The target is UvsY, from Eurybiavirus.

Target sequence: MNLETLNDMWEKDSQLNDEKLDHDSLAIPKLHAKYLRLYNNFTTLRDQAELDVKRTYRDRWEYYTGKSEKPFPMKLIKTDVAIYLEADQEYQKSVLKAKYLNQMVESIKTILSAINNRSFHIKNAVEFAKFLKGYEI

Starting minibinder: PTEKEKAEARRRIRILEDVMEEVRVMLRGAQAELAAGESDDEEEVRAQIDLLKEMLVGLGRQVQRTAASI

All structures and binding effects described here are computed predictions, not laboratory measurements.

## Design 1: R12F

What happens when R12, in the binder's first helix, becomes phenylalanine?

Prediction: Computed binding goes up sharply. R12 rests against the target's M1, while F12 touches both M1 and Y100, and a hydrophobic group spanning them probably explains the gain. Elsewhere, binder M55 picks up target T5, and binder Q62 stops packing against M1. This design becomes the running best.

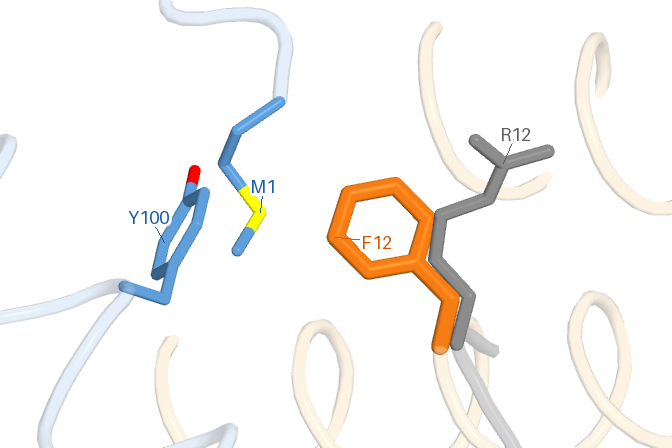
R12F beside target M1 and Y100, with the old side chain in gray, the new one in orange and target residues in blue. Here and below, any dashes link polar atoms that lie close in one sampled model; the text follows the consensus of the predictions, so the two can differ.

## Design 2: D18F

How does phenylalanine fare in place of D18, further along that helix?

Prediction: It is expected to hurt badly. D18 forms salt bridges with target K93 and K97, whereas the variant cannot be placed on the target with confidence. These lysines likely need a negative partner, which the ring cannot supply. D18 stays.

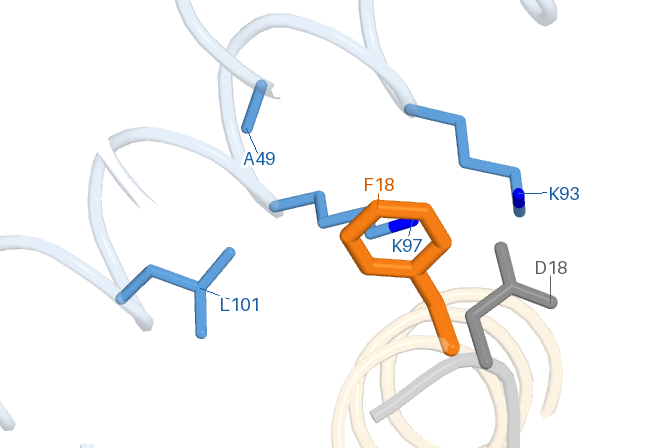
D18F overlaid on the earlier design's pose, with target A49, K93, K97 and L101.

## Design 3: Q48V

What if Q48, in the binder's second helix, becomes valine?

Prediction: The design underperforms the running best in silico by a wide margin. Q48 lies against target R37, and with valine no reliable binding arrangement emerges. The short, branched side chain may lack the reach and polarity this spot needs, and it is also less suited to a helix. Q48 is kept.

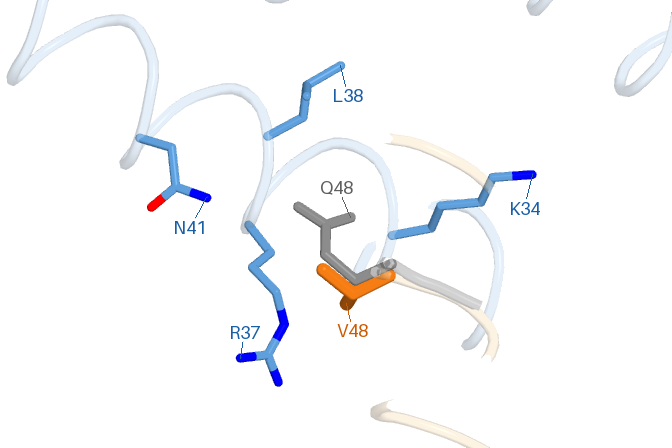
Q48V overlaid on the earlier design's pose, with target K34, R37, L38 and N41.

## Design 4: L59Q

Does a polar glutamine in place of the second helix's L59 make a difference?

Prediction: Computed binding holds about level. L59 makes a backbone hydrogen bond to target T5, while Q59 only grazes target Y100 and M104. Target K97 switches its salt bridge from binder D18 to E22, and binder M55 loses T5. These shifts may roughly cancel, and L59 remains.

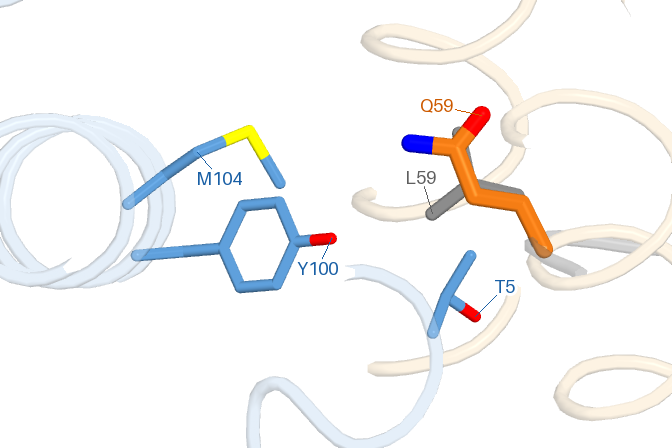
L59Q with target T5, Y100 and M104.

## Design 5: D18W

What does tryptophan do in place of the binder's D18?

Prediction: This design is predicted to bind far worse. The acid that pairs with target K93 and K97 is gone, and the binder's placement becomes uncertain. As with phenylalanine, lost charge, added bulk or both could be responsible. The change is dropped.

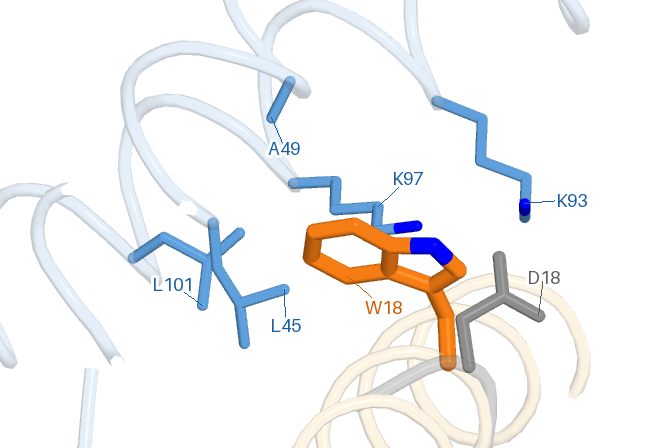
D18W overlaid on the earlier design's pose, with target residues including K93 and K97.

## Design 6: E54S

What comes of shortening E54, in the second helix, to serine?

Prediction: The design performs about the same in silico. A salt bridge to target K12 gives way to a faint contact with target T5. The bridge apparently adds little, as is common for charge pairs that compete with water. E54 stays.

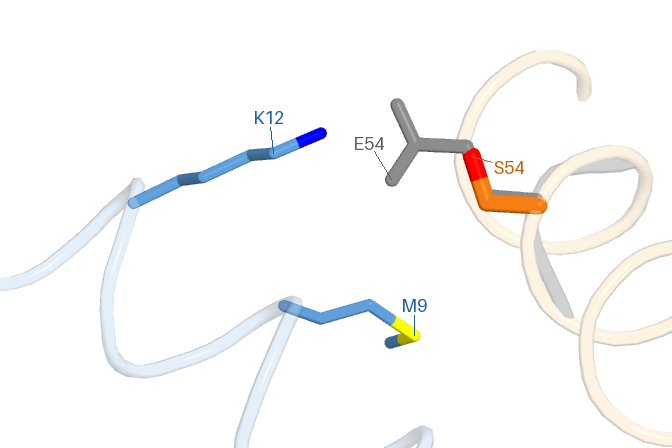
E54S with target M9 and K12.

## Design 7: G58N

How does the second helix respond when G58 becomes asparagine?

Prediction: Computed binding scarcely moves. Glycine just brushes target T5, and asparagine finds no lasting partner, so the added side chain seems to offer the interface nothing. The running best keeps G58.

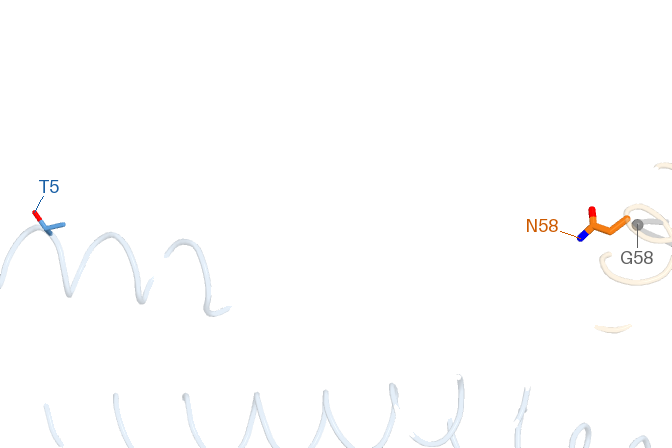
G58N with target T5.

## Design 8: L16F

What if the first helix carries phenylalanine instead of L16?

Prediction: Computed binding goes down steeply. L16 sits against target Y100, but the variant has no dependable docking position. Both side chains are hydrophobic, which suggests a problem of shape: the larger, rigid ring may not fit where leucine does. L16 is retained.

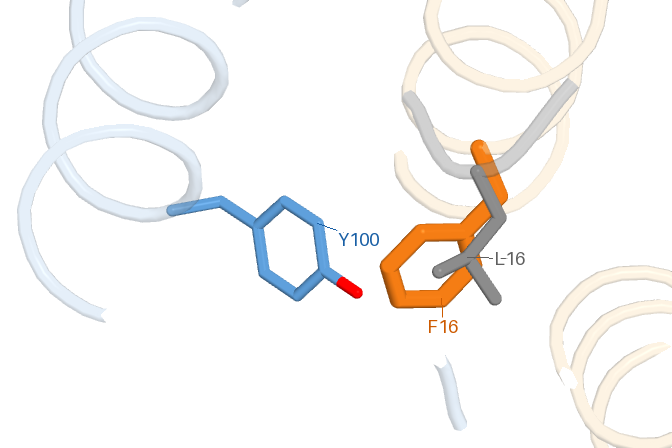
L16F with target Y100.

## Design 9: R11M

What is the effect of exchanging R11, in the first helix, for methionine?

Prediction: The change is expected to help. R11 hydrogen-bonds to target Q92 and leans on K93 and L96, while M11 settles against target Q89 and K93. Binder R14 also gains a salt bridge to target E90. Methionine plausibly preserves long, flexible packing without putting a positive charge beside K93. R11M joins R12F in the running best.

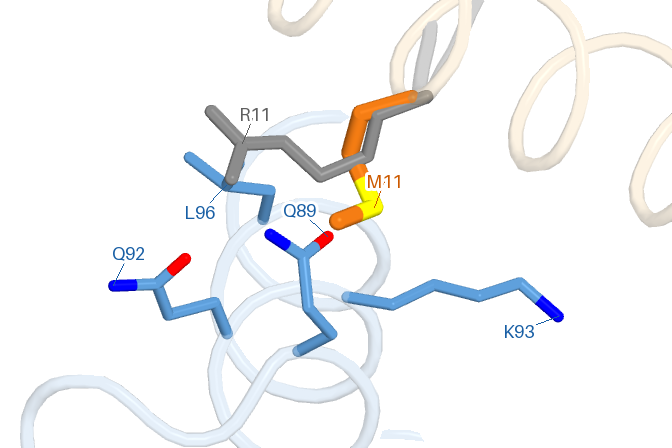
R11M with target Q89, Q92, K93 and L96.

## Design 10: M11A

What happens if the binder's new M11 becomes alanine?

Prediction: The design is predicted to bind much worse. Methionine reaches target Q89 and K93, but alanine holds no stable contact, and binder R14 loses touch with target E90 and K93. New contacts elsewhere, including a hydrogen bond from binder Q48 to target N41, do not compensate. Position 11 seems to need length as well as neutrality, so M11 stays.

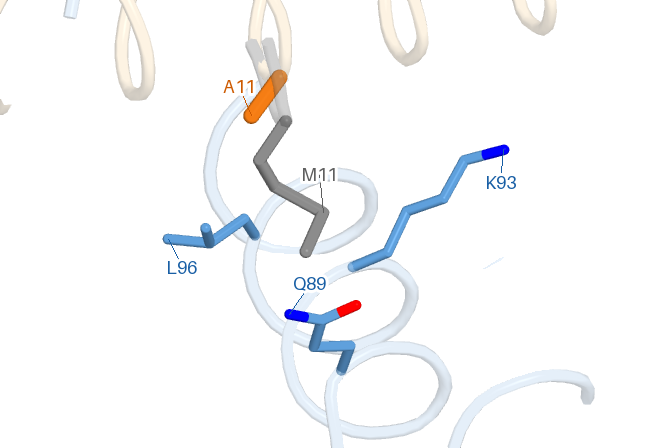
M11A with target Q89, K93 and L96.

## Design 11: R14M

How does methionine do in place of R14, in the first helix?

Prediction: It roughly matches the running best in silico. R14 pairs with target E90 but also sits near the like-charged target K93. M14 still packs against K93 and sheds both the attraction and the repulsion, which may be an even trade. R14 is kept.

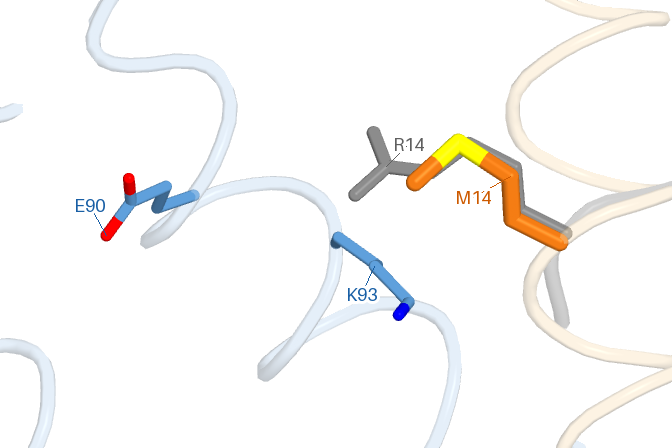
R14M with target E90 and K93.

## Design 12: E22F

What follows from turning the first helix's E22 into phenylalanine?

Prediction: Computed binding drops a long way. Either side chain lies against target L45. Further off, binder M11 gains target Q92, while binder R14 loses its salt bridge to target E90 along with its charge repulsion from K93. These contacts do not readily explain so large a loss. E22 remains.

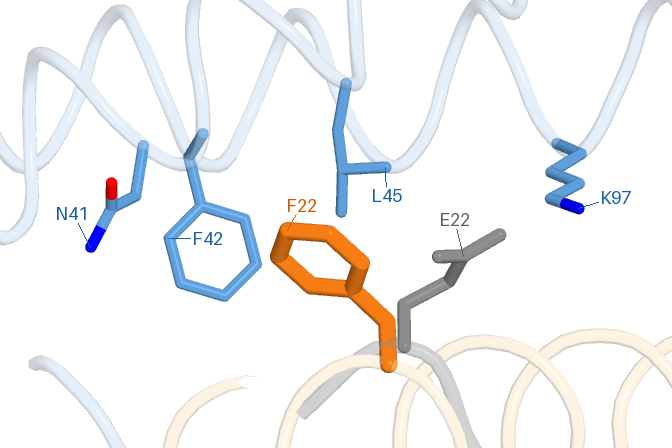
E22F with target N41, F42, L45 and K97.

## Design 13: E54L

Does it matter if the binder's E54 becomes a hydrophobic leucine?

Prediction: The change is expected to neither help nor hurt. Like serine, leucine gives up the salt bridge to target K12 and only skims target T5. The position appears tolerant of quite different chemistry, and E54 is left in place.

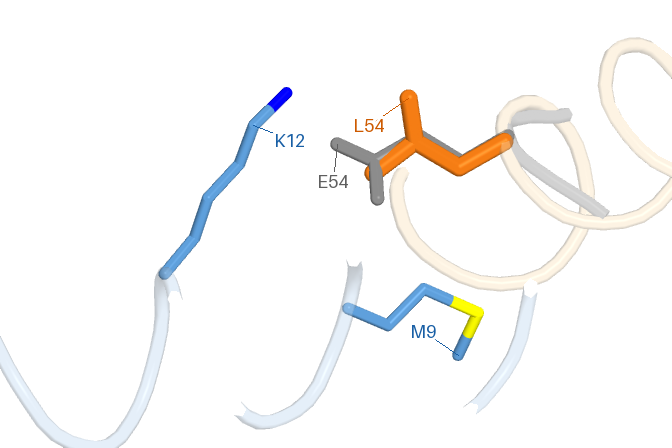
E54L with target M9 and K12.

## Design 14: V23L

What does lengthening V23, in the first helix, to leucine do?

Prediction: This design outperforms the running best in silico. Valine hardly reaches target F42, whereas leucine nestles against both F42 and L45, probably filling out this hydrophobic patch. Neighbors adjust too: binder M26 meets target T44, and binder Q48 hydrogen-bonds to target N41. The gain comes even though binder E22 nears the like-charged target D52, and binder M11 and E43 lose target Q89 and K30, respectively. V23L is carried forward.

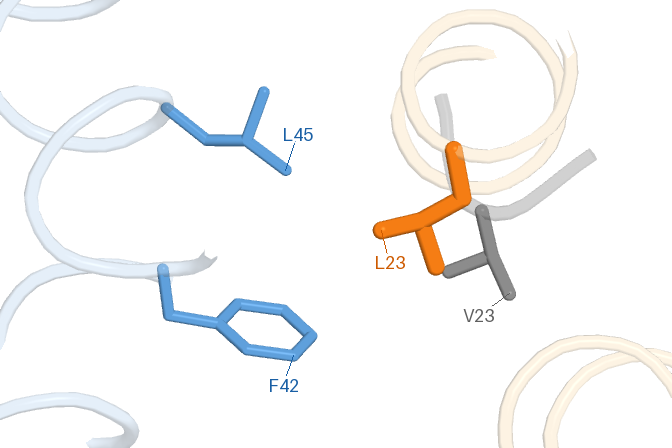
V23L with target F42 and L45.

## Design 15: F12M

What if the binder's F12 gives way to methionine?

Prediction: Computed binding is essentially unchanged. M12 touches target M1 and Y100 just as F12 does, though binder Q62 loses a hydrogen bond to target N2. A sizable hydrophobic side chain appears sufficient here, aromatic or not. F12 stays.

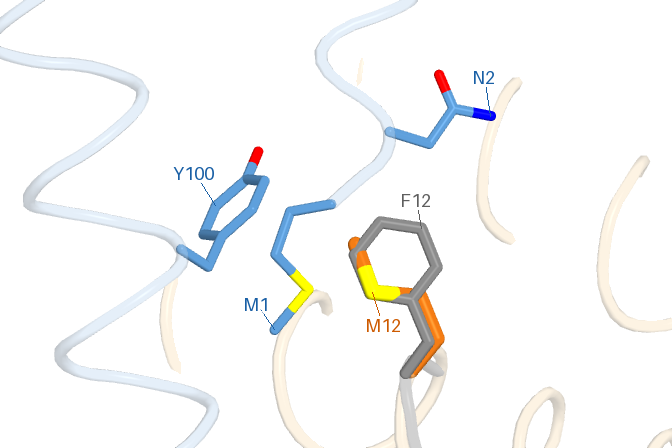
F12M with target M1, N2 and Y100.

## Design 16: M11Q

How does glutamine compare with the binder's M11?

Prediction: The two are predicted to bind about equally well. Each rests on target K93, while target N2 gains a contact with binder F12 and loses a hydrogen bond to binder Q62. This fits the idea that position 11 favors a long, uncharged side chain, even a polar one. M11 is retained.

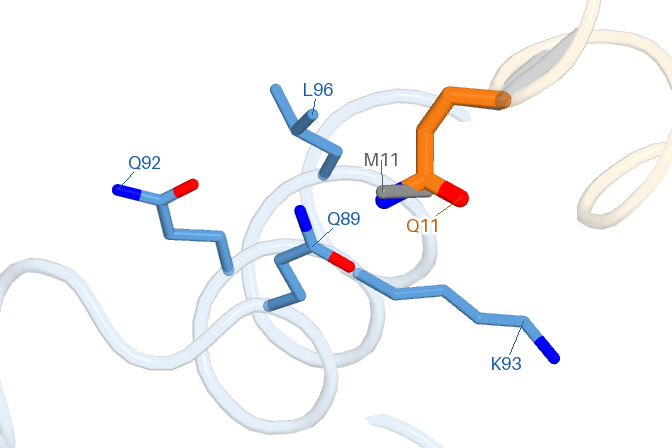
M11Q with target Q89, Q92, K93 and L96.

## What this target wants

The best design overall carries R11M, R12F and V23L, and is predicted to bind far better than the start.

Final sequence: PTEKEKAEARMFIRILEDVMEELRVMLRGAQAELAAGESDDEEEVRAQIDLLKEMLVGLGRQVQRTAASI

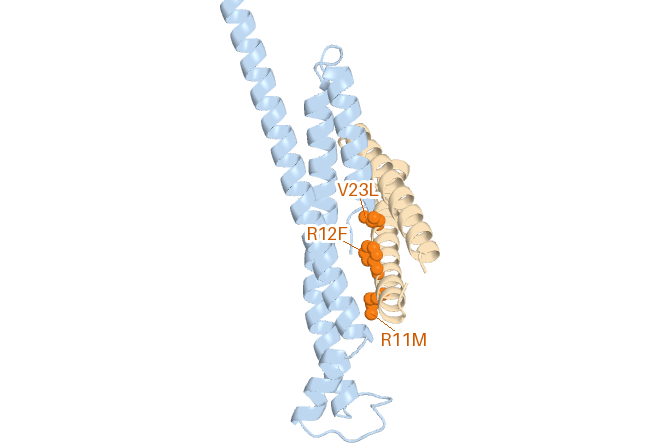
The whole final complex, with the target in pale blue, the binder in pale orange and side chains that differ from the start as orange spheres.

The predictions favor a hydrophobic stripe along the binder's first helix. Phenylalanine or methionine at position 12 spans target M1 and Y100, leucine at 16 fits against Y100, and leucine at 23 reaches target F42 and L45. Binder I15, V19 and M26 complete the stripe, and the second helix's L51 and M55 cover target M9 and L38, although no design tests these positions.

Around that core, the predictions favor aspartate at binder position 18, facing target K93 and K97, and a long, neutral side chain at 11, beside K93. They also favor keeping binder E22 near target L45 and K97, and binder Q48 against target R37 and N41. Binder positions 14, 54, 58 and 59 tolerate the alternatives tried.

The changes to avoid, going by computed binding, are aromatic rings at binder positions 16, 18 and 22, and short side chains such as alanine at 11 or valine at 48.